# Reshaping a minibinder for an aminotransferase-fold enzyme

The surface this binder covers is mostly helical: an alanine-rich stretch dotted with leucines, followed by a more polar stretch, with loops alongside. It belongs to a pyridoxal phosphate-dependent enzyme of the aminotransferase class I/II fold, from Actinomycetes. All structures and binding outcomes here come from computation, not measurement.

Target sequence, possibly one domain of the enzyme: PLPYHLSVIAQAAAAAALRHADETLASVALLAEERKRVTAGLESLGYDVLPSEANFVLYGPFVDAPRAWRRYLDAGVLIRDVGIPGRLRATIGLESENDRLLQVSAELAGTEITTTRERR

Starting binder, 73 residues in four helices: SEQEELERRLGEVFKRALVKQKPKAKGNPDEIYERILNAKSAKEVFETLEEILGSKSAARNVQLAVGDFLKEN

Structure prediction before any mutation:
């Protein structure tokens, strides 16, 4: 049942997306540019970023990922702790959402991430 | 024929992406079909898909898969 109807809906979506191809490409280009911008921003703040999925980034290393997660939550930034030690997962969103992510990440970088510059 | 093949391939991209997101099977399929077919913007297409997927994140995954295809073709 679902797969049968889904094929017809998928074809309608393809036809419509092609009718509006310029807008479709523009919106995806913005998402891709935002992923690139967020990655570069986090790296410039000292985070290590693993490009692993299309709509999010995995980054760290955090000294205490659950504590960092709570600081993001307190600042209104919803990210995920996916059970990878020292890492958090941020979904790439709209420009303003990504700006907020970067702003909070900059605040956390001073105290929450493990520096690789010196480990003695 | 080339345009028809591009549309068919894009339809397969949409189908694969939608199946992966486990759509909620809510709403009238005929109404959803018409809303998508008659969409006045790409935004309307993906907002309608968001409705059946129940998640902005799921809809963005579909949008990115579509964009990857269009970028390649």

Each trial makes substitutions in the running best, initially the starting binder.

## Trial 1: G11M+L18V+N61L

Binder Gly11 grazes target Ala10, Gln11 and Ala14. Binder Leu18 rests on target Leu6, and binder Asn61 hydrogen-bonds to target Asn55. What do these substitutions do to affinity?

Result: They lower predicted affinity sharply. No reliable pose emerges. Methionine may crowd the target helix, and leucine cannot make asparagine's side-chain hydrogen bond.

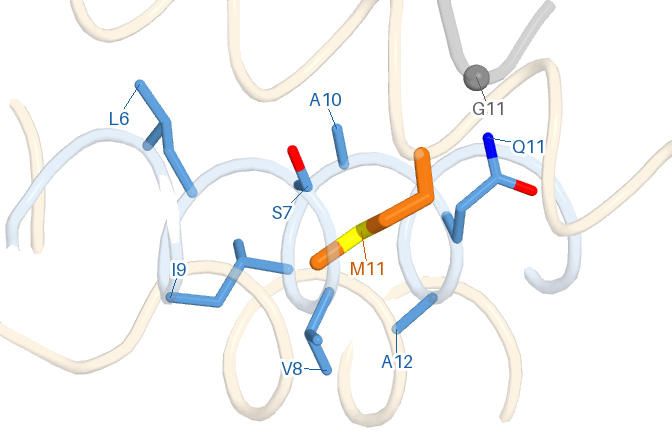
G11M laid onto the earlier pose, with the old side chain gray, the new one orange and target Leu6 through Ala12 blue. Each close-up shows one of several predicted models, with close polar atoms joined by dashes; the text goes by what most predictions agree on, which may be fewer bonds.

## Trial 2: E12H+V66A+L70Y

Binder Glu12 and Val66 brush target Gln11 and Thr24, respectively, while binder Leu70 lies against target Thr24 and Leu25. Does this set strengthen or weaken the complex?

Result: It greatly weakens the modelled complex. The binder cannot be placed with confidence; perhaps tyrosine fits poorly in leucine's space.

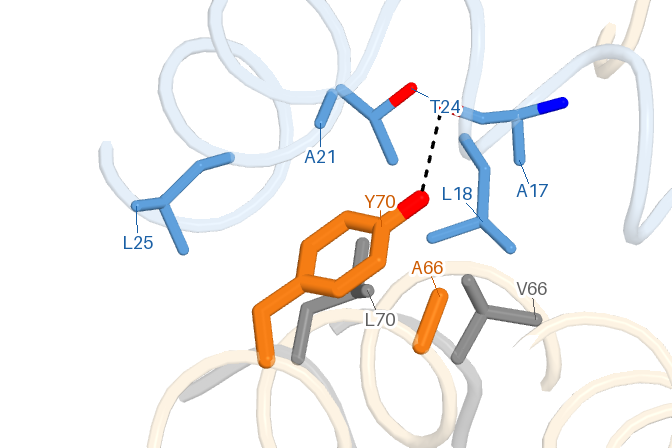
L70Y and V66A beside target Ala21, Thr24 and Leu25.

## Trial 3: A39D+N61D

Binder Ala39 makes backbone hydrogen bonds to target Arg19 and His20, and binder Asn61 bonds to target Asn55. With aspartate at both positions, would binding get stronger?

Result: No, it is predicted to weaken. Binder Asp61 keeps its bond, but Asp39 only skims its partners, and binder Gln63 loses its bond to target Ser27. These losses seem to outweigh gains that include a salt bridge from binder Lys56 to target Glu97.

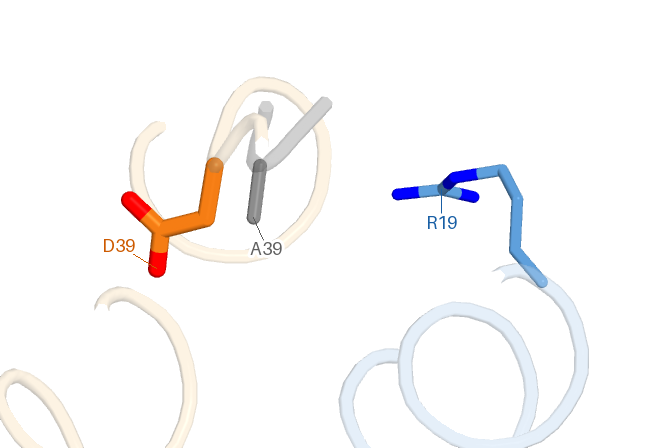
A39D beside target Arg19.

## Trial 4: A42T+L64W

Binder Ala42 sits against target Glu23 and Thr24, its backbone bonded to the former. Binder Leu64 contacts target Leu31 and Asn55. Is binding tightened or loosened?

Result: Seemingly neither, in the prediction. Binder Thr42 adds hydrogen bonds to target Thr24, and binder Trp64 also reaches target Ala32, Arg35, Ala54 and Ile92. Covering more of this partly polar patch is apparently not enough.

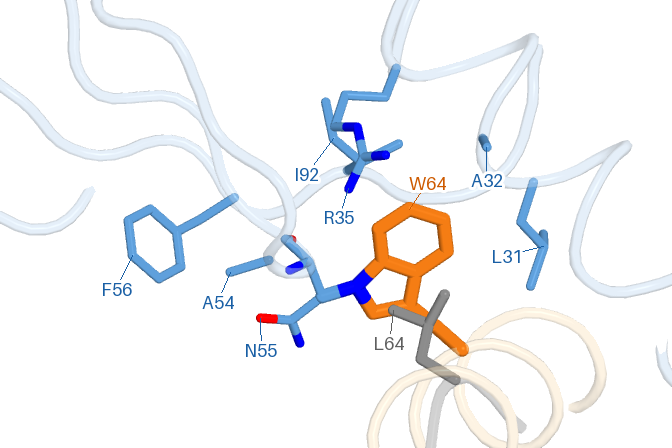
L64W among target Leu31, Arg35, Asn55 and Ile92.

## Trial 5: N38D+G67I

Binder Asn38 just reaches target Arg19, and binder Gly67 lightly meets target Val28. What is the expected effect on binding?

Result: Binding is expected to diminish. Without a dependable pose the cause is uncertain, though isoleucine may need room that glycine does not.

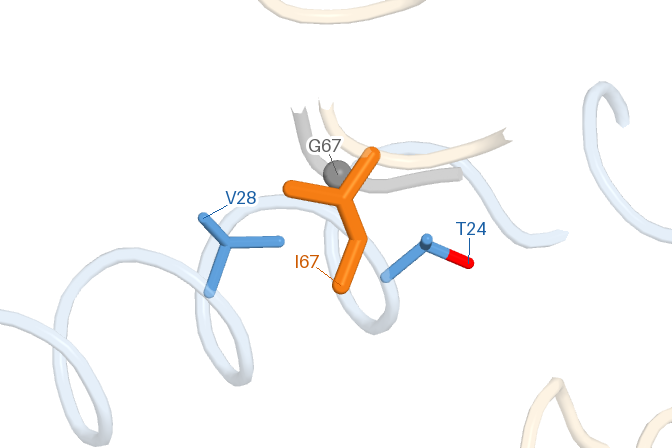
G67I near target Thr24 and Val28.

## Trial 6: S41H+R60Y+L64D

Binder Ser41 grazes target His20 and Glu23, binder Arg60 skims target Gly93 and Leu94, and binder Leu64 rests on target Leu31 and Asn55. What happens to affinity?

Result: Predicted affinity rises, and this becomes the running best. Binder His41 hydrogen-bonds to target Glu23, and binder Tyr60 lies across target Leu31, Asn55 and Gly93. Binder Asp64 forms a salt bridge with target Arg35 and a hydrogen bond with target Asn55. Plausibly the ring takes over the hydrophobic packing while aspartate satisfies the polar neighbours, though no substitution is tested alone.

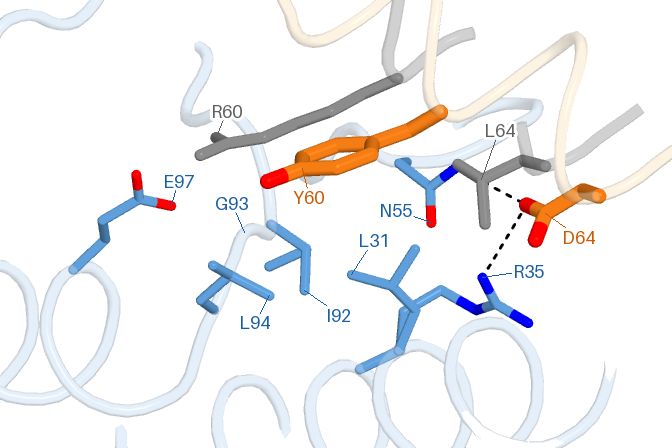
R60Y and L64D with target Leu31, Arg35, Asn55 and Gly93.

## Trial 7: I36V+Y60T

Binder Ile36 sits on target Ala12 and Ala13, while binder Tyr60 covers target Leu31, Asn55 and Gly93. Do smaller side chains strengthen or weaken the complex?

Result: They weaken the computed complex. Binder Val36 keeps its partners, but Thr60 falls short of target Gly93. Both probably bury less surface.

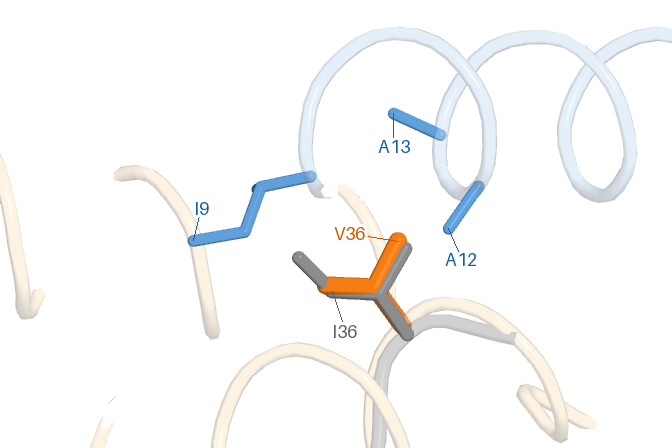
I36V against target Ile9, Ala12 and Ala13.

## Trial 8: L10W+V19L

In helix 1, binder Leu10 meets target Ala14 and Leu18, and binder Val19 meets target Leu6. Would binding get stronger with these substitutions?

Result: No, it is predicted to become much weaker. No trustworthy pose is found. Tryptophan may be too bulky to fit between the helices.

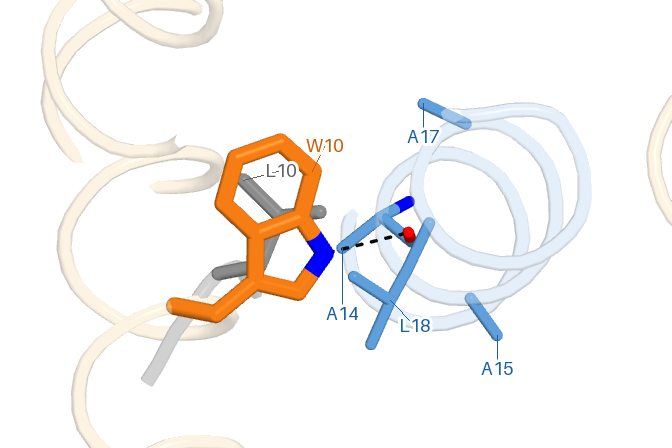
L10W facing target Ala14, Ala15, Ala17 and Leu18.

## Trial 9: A39T+K40L

The backbone of binder Ala39 bonds to target Arg19 and His20, and its loop neighbour Lys40 brushes that histidine. Is binding tightened or loosened?

Result: Loosened considerably, by the look of the prediction. The pose is uncertain. As with aspartate, replacing this alanine may disturb the loop shape that presents the backbone.

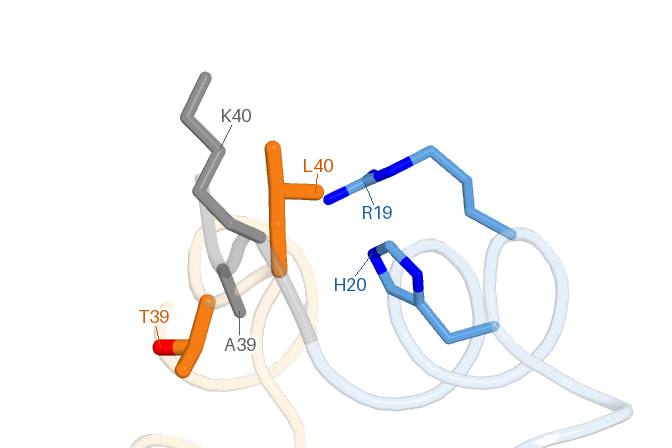
K40L and A39T laid onto the earlier pose, beside target Arg19 and His20.

## Trial 10: Y33V+L70T

Binder Tyr33 leans on target Val8 and Ala12, and binder Leu70 on target Ala21, Thr24 and Leu25. What effect should we expect?

Result: Weaker binding is expected. Binder Val33 contacts target Val8 and Ile9 but leaves Ala12, while binder Thr70 retains only target Leu25. Reduced hydrophobic coverage is the likely cost.

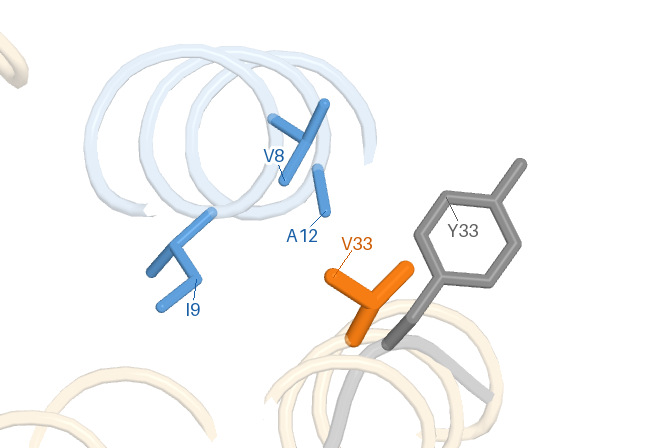
Y33V with target Val8, Ile9 and Ala12.

## Trial 11: R8S+F14I

Binder Arg8 grazes target Gln11, and binder Phe14 spreads over target Ala10, Ala13, Ala14 and Ala17. What does this pair do to affinity?

Result: It raises predicted affinity, and both substitutions join the running best. Binder Ser8 stays peripheral, while Ile14 keeps the alanine contacts except target Ala17. Binder Val66 now settles against target Thr24. Isoleucine may seat the binder more snugly on this shallow surface, although serine could also contribute.

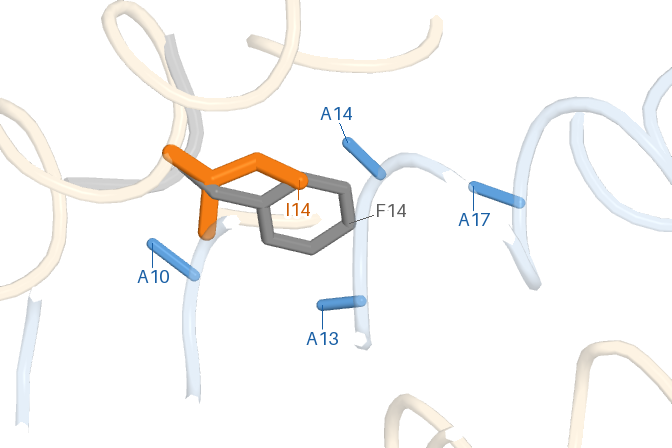
F14I over target Ala10, Ala13, Ala14 and Ala17.

## Trial 12: I14K+A25S

Binder Ile14 covers target Ala10, Ala13 and Ala14, while binder Ala25 just reaches target Leu2 from a loop. Does the pair strengthen or weaken the complex?

Result: It severely weakens the predicted complex, leaving no reliable pose. Burying lysine's charge against alanines would probably be costly.

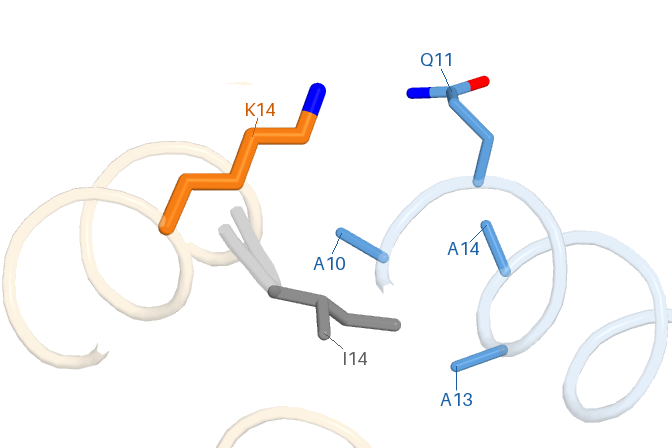
I14K laid onto the earlier pose, near target Ala10, Gln11, Ala13 and Ala14.

## Trial 13: F46Y+S57G

Binder Phe46, in helix 3, rests against target Thr24. Binder Ser57, in helix 4, skims target Asn55 and Thr91. Would these substitutions make binding stronger?

Result: Yes, it is predicted to strengthen, giving a new running best. Binder Tyr46 keeps the packing and adds a hydrogen bond to target Thr24, presumably through its hydroxyl. Binder Gly57 makes only light contact, and binder Gln63 regains its bond to target Ser27. The added bonds could explain the gain, but the substitutions' shares are unknown.

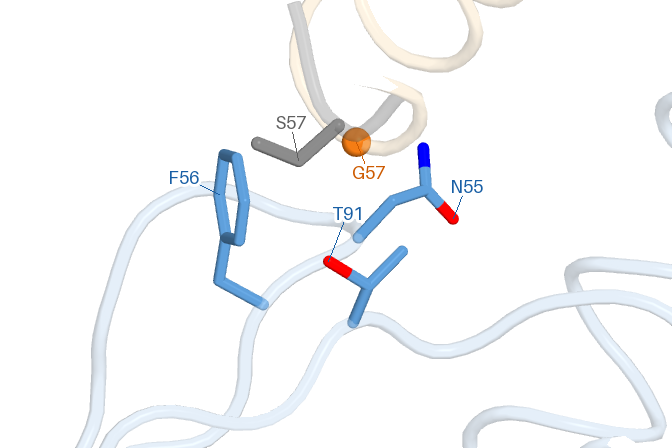
S57G near target Asn55, Phe56 and Thr91.

## Trial 14: K20I+L37F+Y60F

Binder Lys20 brushes target Glu53. Binder Leu37 contacts target Ala12 and bonds through its backbone to target Arg19. Binder Tyr60 lies on target Leu31 and Asn55. Is binding tightened or loosened?

Result: Greatly loosened, as modelled. Both phenylalanines retain the old contacts, with binder Phe37 adding target Ala15, while binder Ile20 has no stable partner. Binder Asn61 and Asp64 lose hydrogen bonds to target Asn55, as does binder Gln63 to target Ser27. This suggests a disturbed polar network along helix 4.

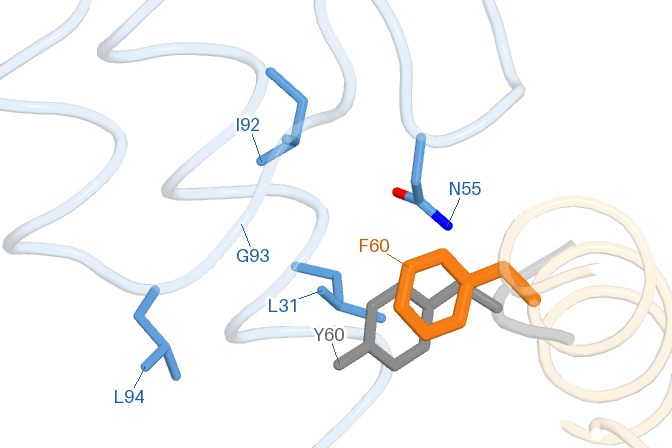
Y60F beside target Leu31, Asn55 and Gly93.

## Trial 15: I14A+K40H

Binder Ile14 sits on target Ala10, Ala13 and Ala14, and binder Lys40 grazes target His20. How is binding expected to respond?

Result: It is expected to fall steeply. Binder His40 remains marginal, and binder Ala14 reaches only target Ala10. Binder Tyr46 and Val66 also let go of target Thr24. Alanine probably underfills the interface, altering how the binder sits.

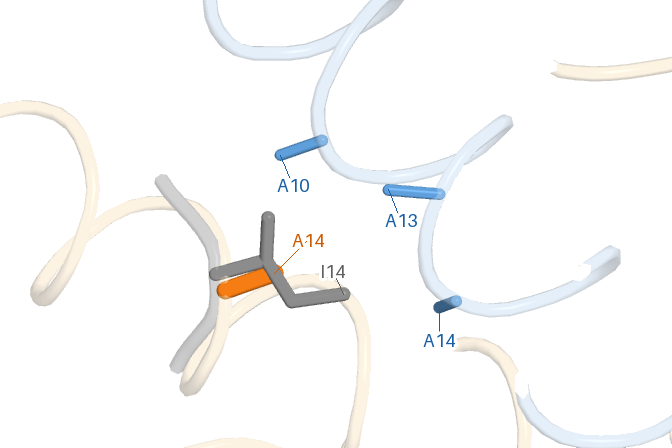
I14A opposite target Ala10, Ala13 and Ala14.

## Trial 16: A42S+I52A+L70Y

Binder Ala42 touches target Glu23 and bonds to it through the backbone. Binder Ile52 skims target Leu6 and Ile9, and binder Leu70 nestles against target Ala21, Thr24 and Leu25. What do the substitutions do to affinity?

Result: They lower computed affinity a great deal, and the pose is unresolved. Trial 2 also contains L70Y, which casts suspicion on the tyrosine without isolating it.

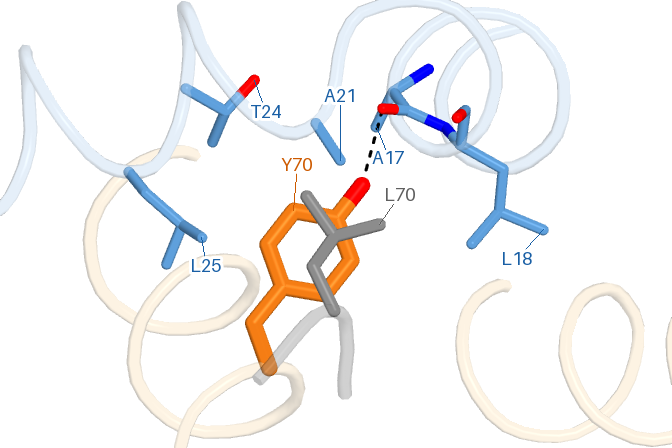
L70Y among target Leu18, Ala21, Thr24 and Leu25.

## Trial 17: Q21I+N38H

Binder Gln21 and Asn38 make glancing contact with target Glu53 and Arg19, respectively. Does replacing them strengthen or weaken the complex?

Result: It weakens the modelled complex. Binder Ile21 has no lasting target contact, and His38 still brushes target Arg19. These small differences do not explain the outcome.

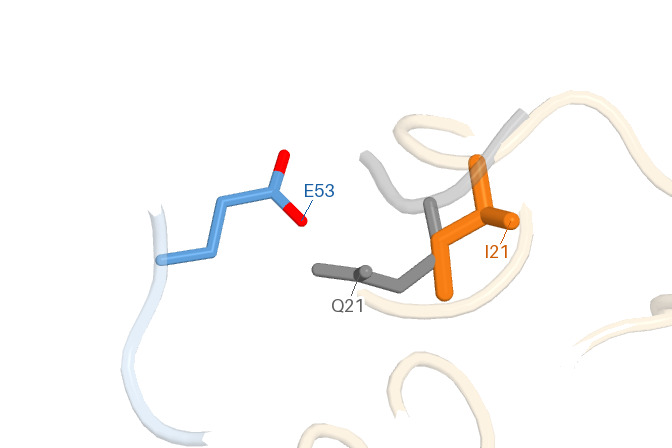
Q21I with target Glu53.

## Trial 18: Y60I+N61E

Binder Tyr60 covers target Leu31 and Asn55, and binder Asn61 hydrogen-bonds to that asparagine's backbone and side chain. Would the substituted binder hold more strongly?

Result: No, its predicted hold is far weaker. Binder Ile60 keeps only target Asn55, and binder Glu61 finds no steady partner. Binder Gln63 and Asp64 also lose hydrogen bonds. Glutamate is longer than asparagine and lacks its donor group, which may help unravel the network.

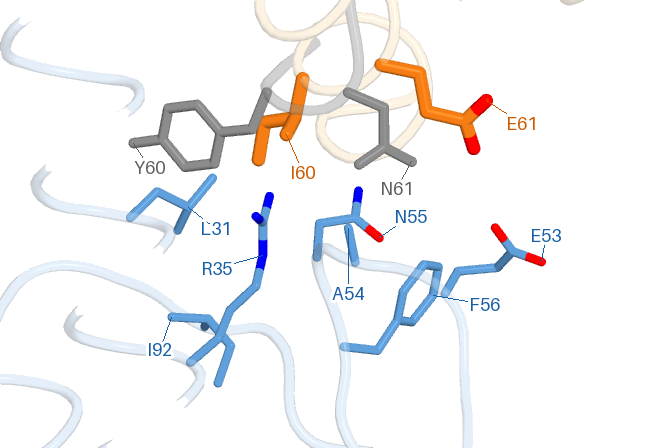
Y60I and N61E near target Leu31, Arg35 and Asn55.

## Trial 19: L18F+G57N

Binder Leu18 rests on target Leu6, while binder Gly57 grazes target Asn55, Phe56 and Thr91. With larger side chains, is binding tightened or loosened?

Result: Loosened, according to the prediction. Binder Phe18 adds target Leu2, Ile9 and Ala10, and binder Asn57 makes only faint contacts. Binder Lys15 loses its hydrogen bond to target Ser7, so the added bulk may displace a useful interaction.

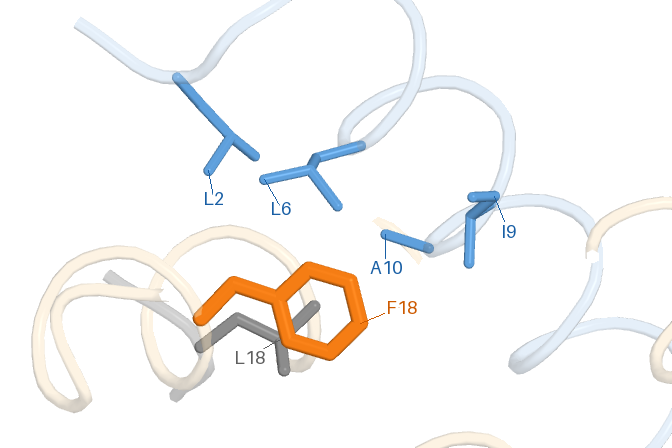
L18F among target Leu2, Leu6, Ile9 and Ala10.

## The overall best: R8S+F14I+S41H+F46Y+S57G+R60Y+L64D

The best design comes from trial 13 and also carries the substitutions of trials 6 and 11. It is predicted to bind far better than the start, with a confidently modelled interface.

Final sequence: SEQEELESRLGEVIKRALVKQKPKAKGNPDEIYERILNAKHAKEVYETLEEILGSKGAAYNVQDAVGDFLKEN

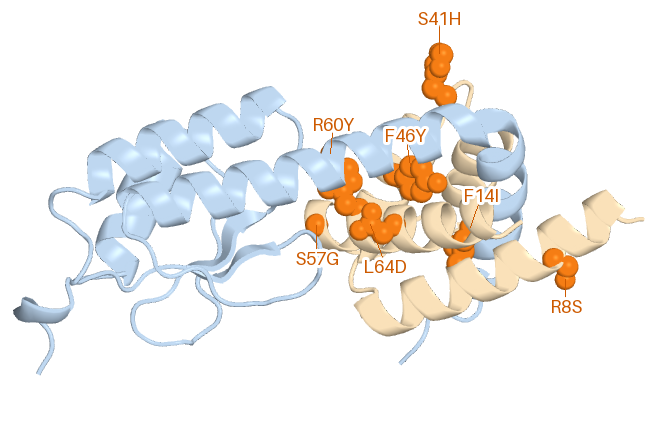
The final complex, with the target pale blue, the binder pale orange and side chains that differ from the start as orange spheres.

## What this target wants from a binder

Because the substitutions come in groups, preferences at single positions are inferences.

Along the target's alanine-rich face, the predictions favor medium-sized hydrophobic side chains: binder Leu10, Ile14, Leu18, Ile36 and Leu70, supported by the ring of Tyr33. Near target Arg19 through Thr24, they favor keeping the backbone hydrogen bonds of binder Leu37, Ala39 and Ala42, and adding side chains that can hydrogen-bond, such as His41 and Tyr46.

Around target Leu31, Arg35 and Asn55, the favored binder combines tyrosine at 60 for packing, asparagine at 61 for hydrogen bonding and aspartate at 64 for a salt bridge, with a small residue at 57.

The predictions argue against bulky aromatics at binder positions 10, 18 and 70, a charged or tiny side chain at 14, large replacements for Gly11 or Gly67, and disturbing Ala39, Tyr60 or Asn61. They favor a close fit with intact hydrogen bonds over simply touching more of the target.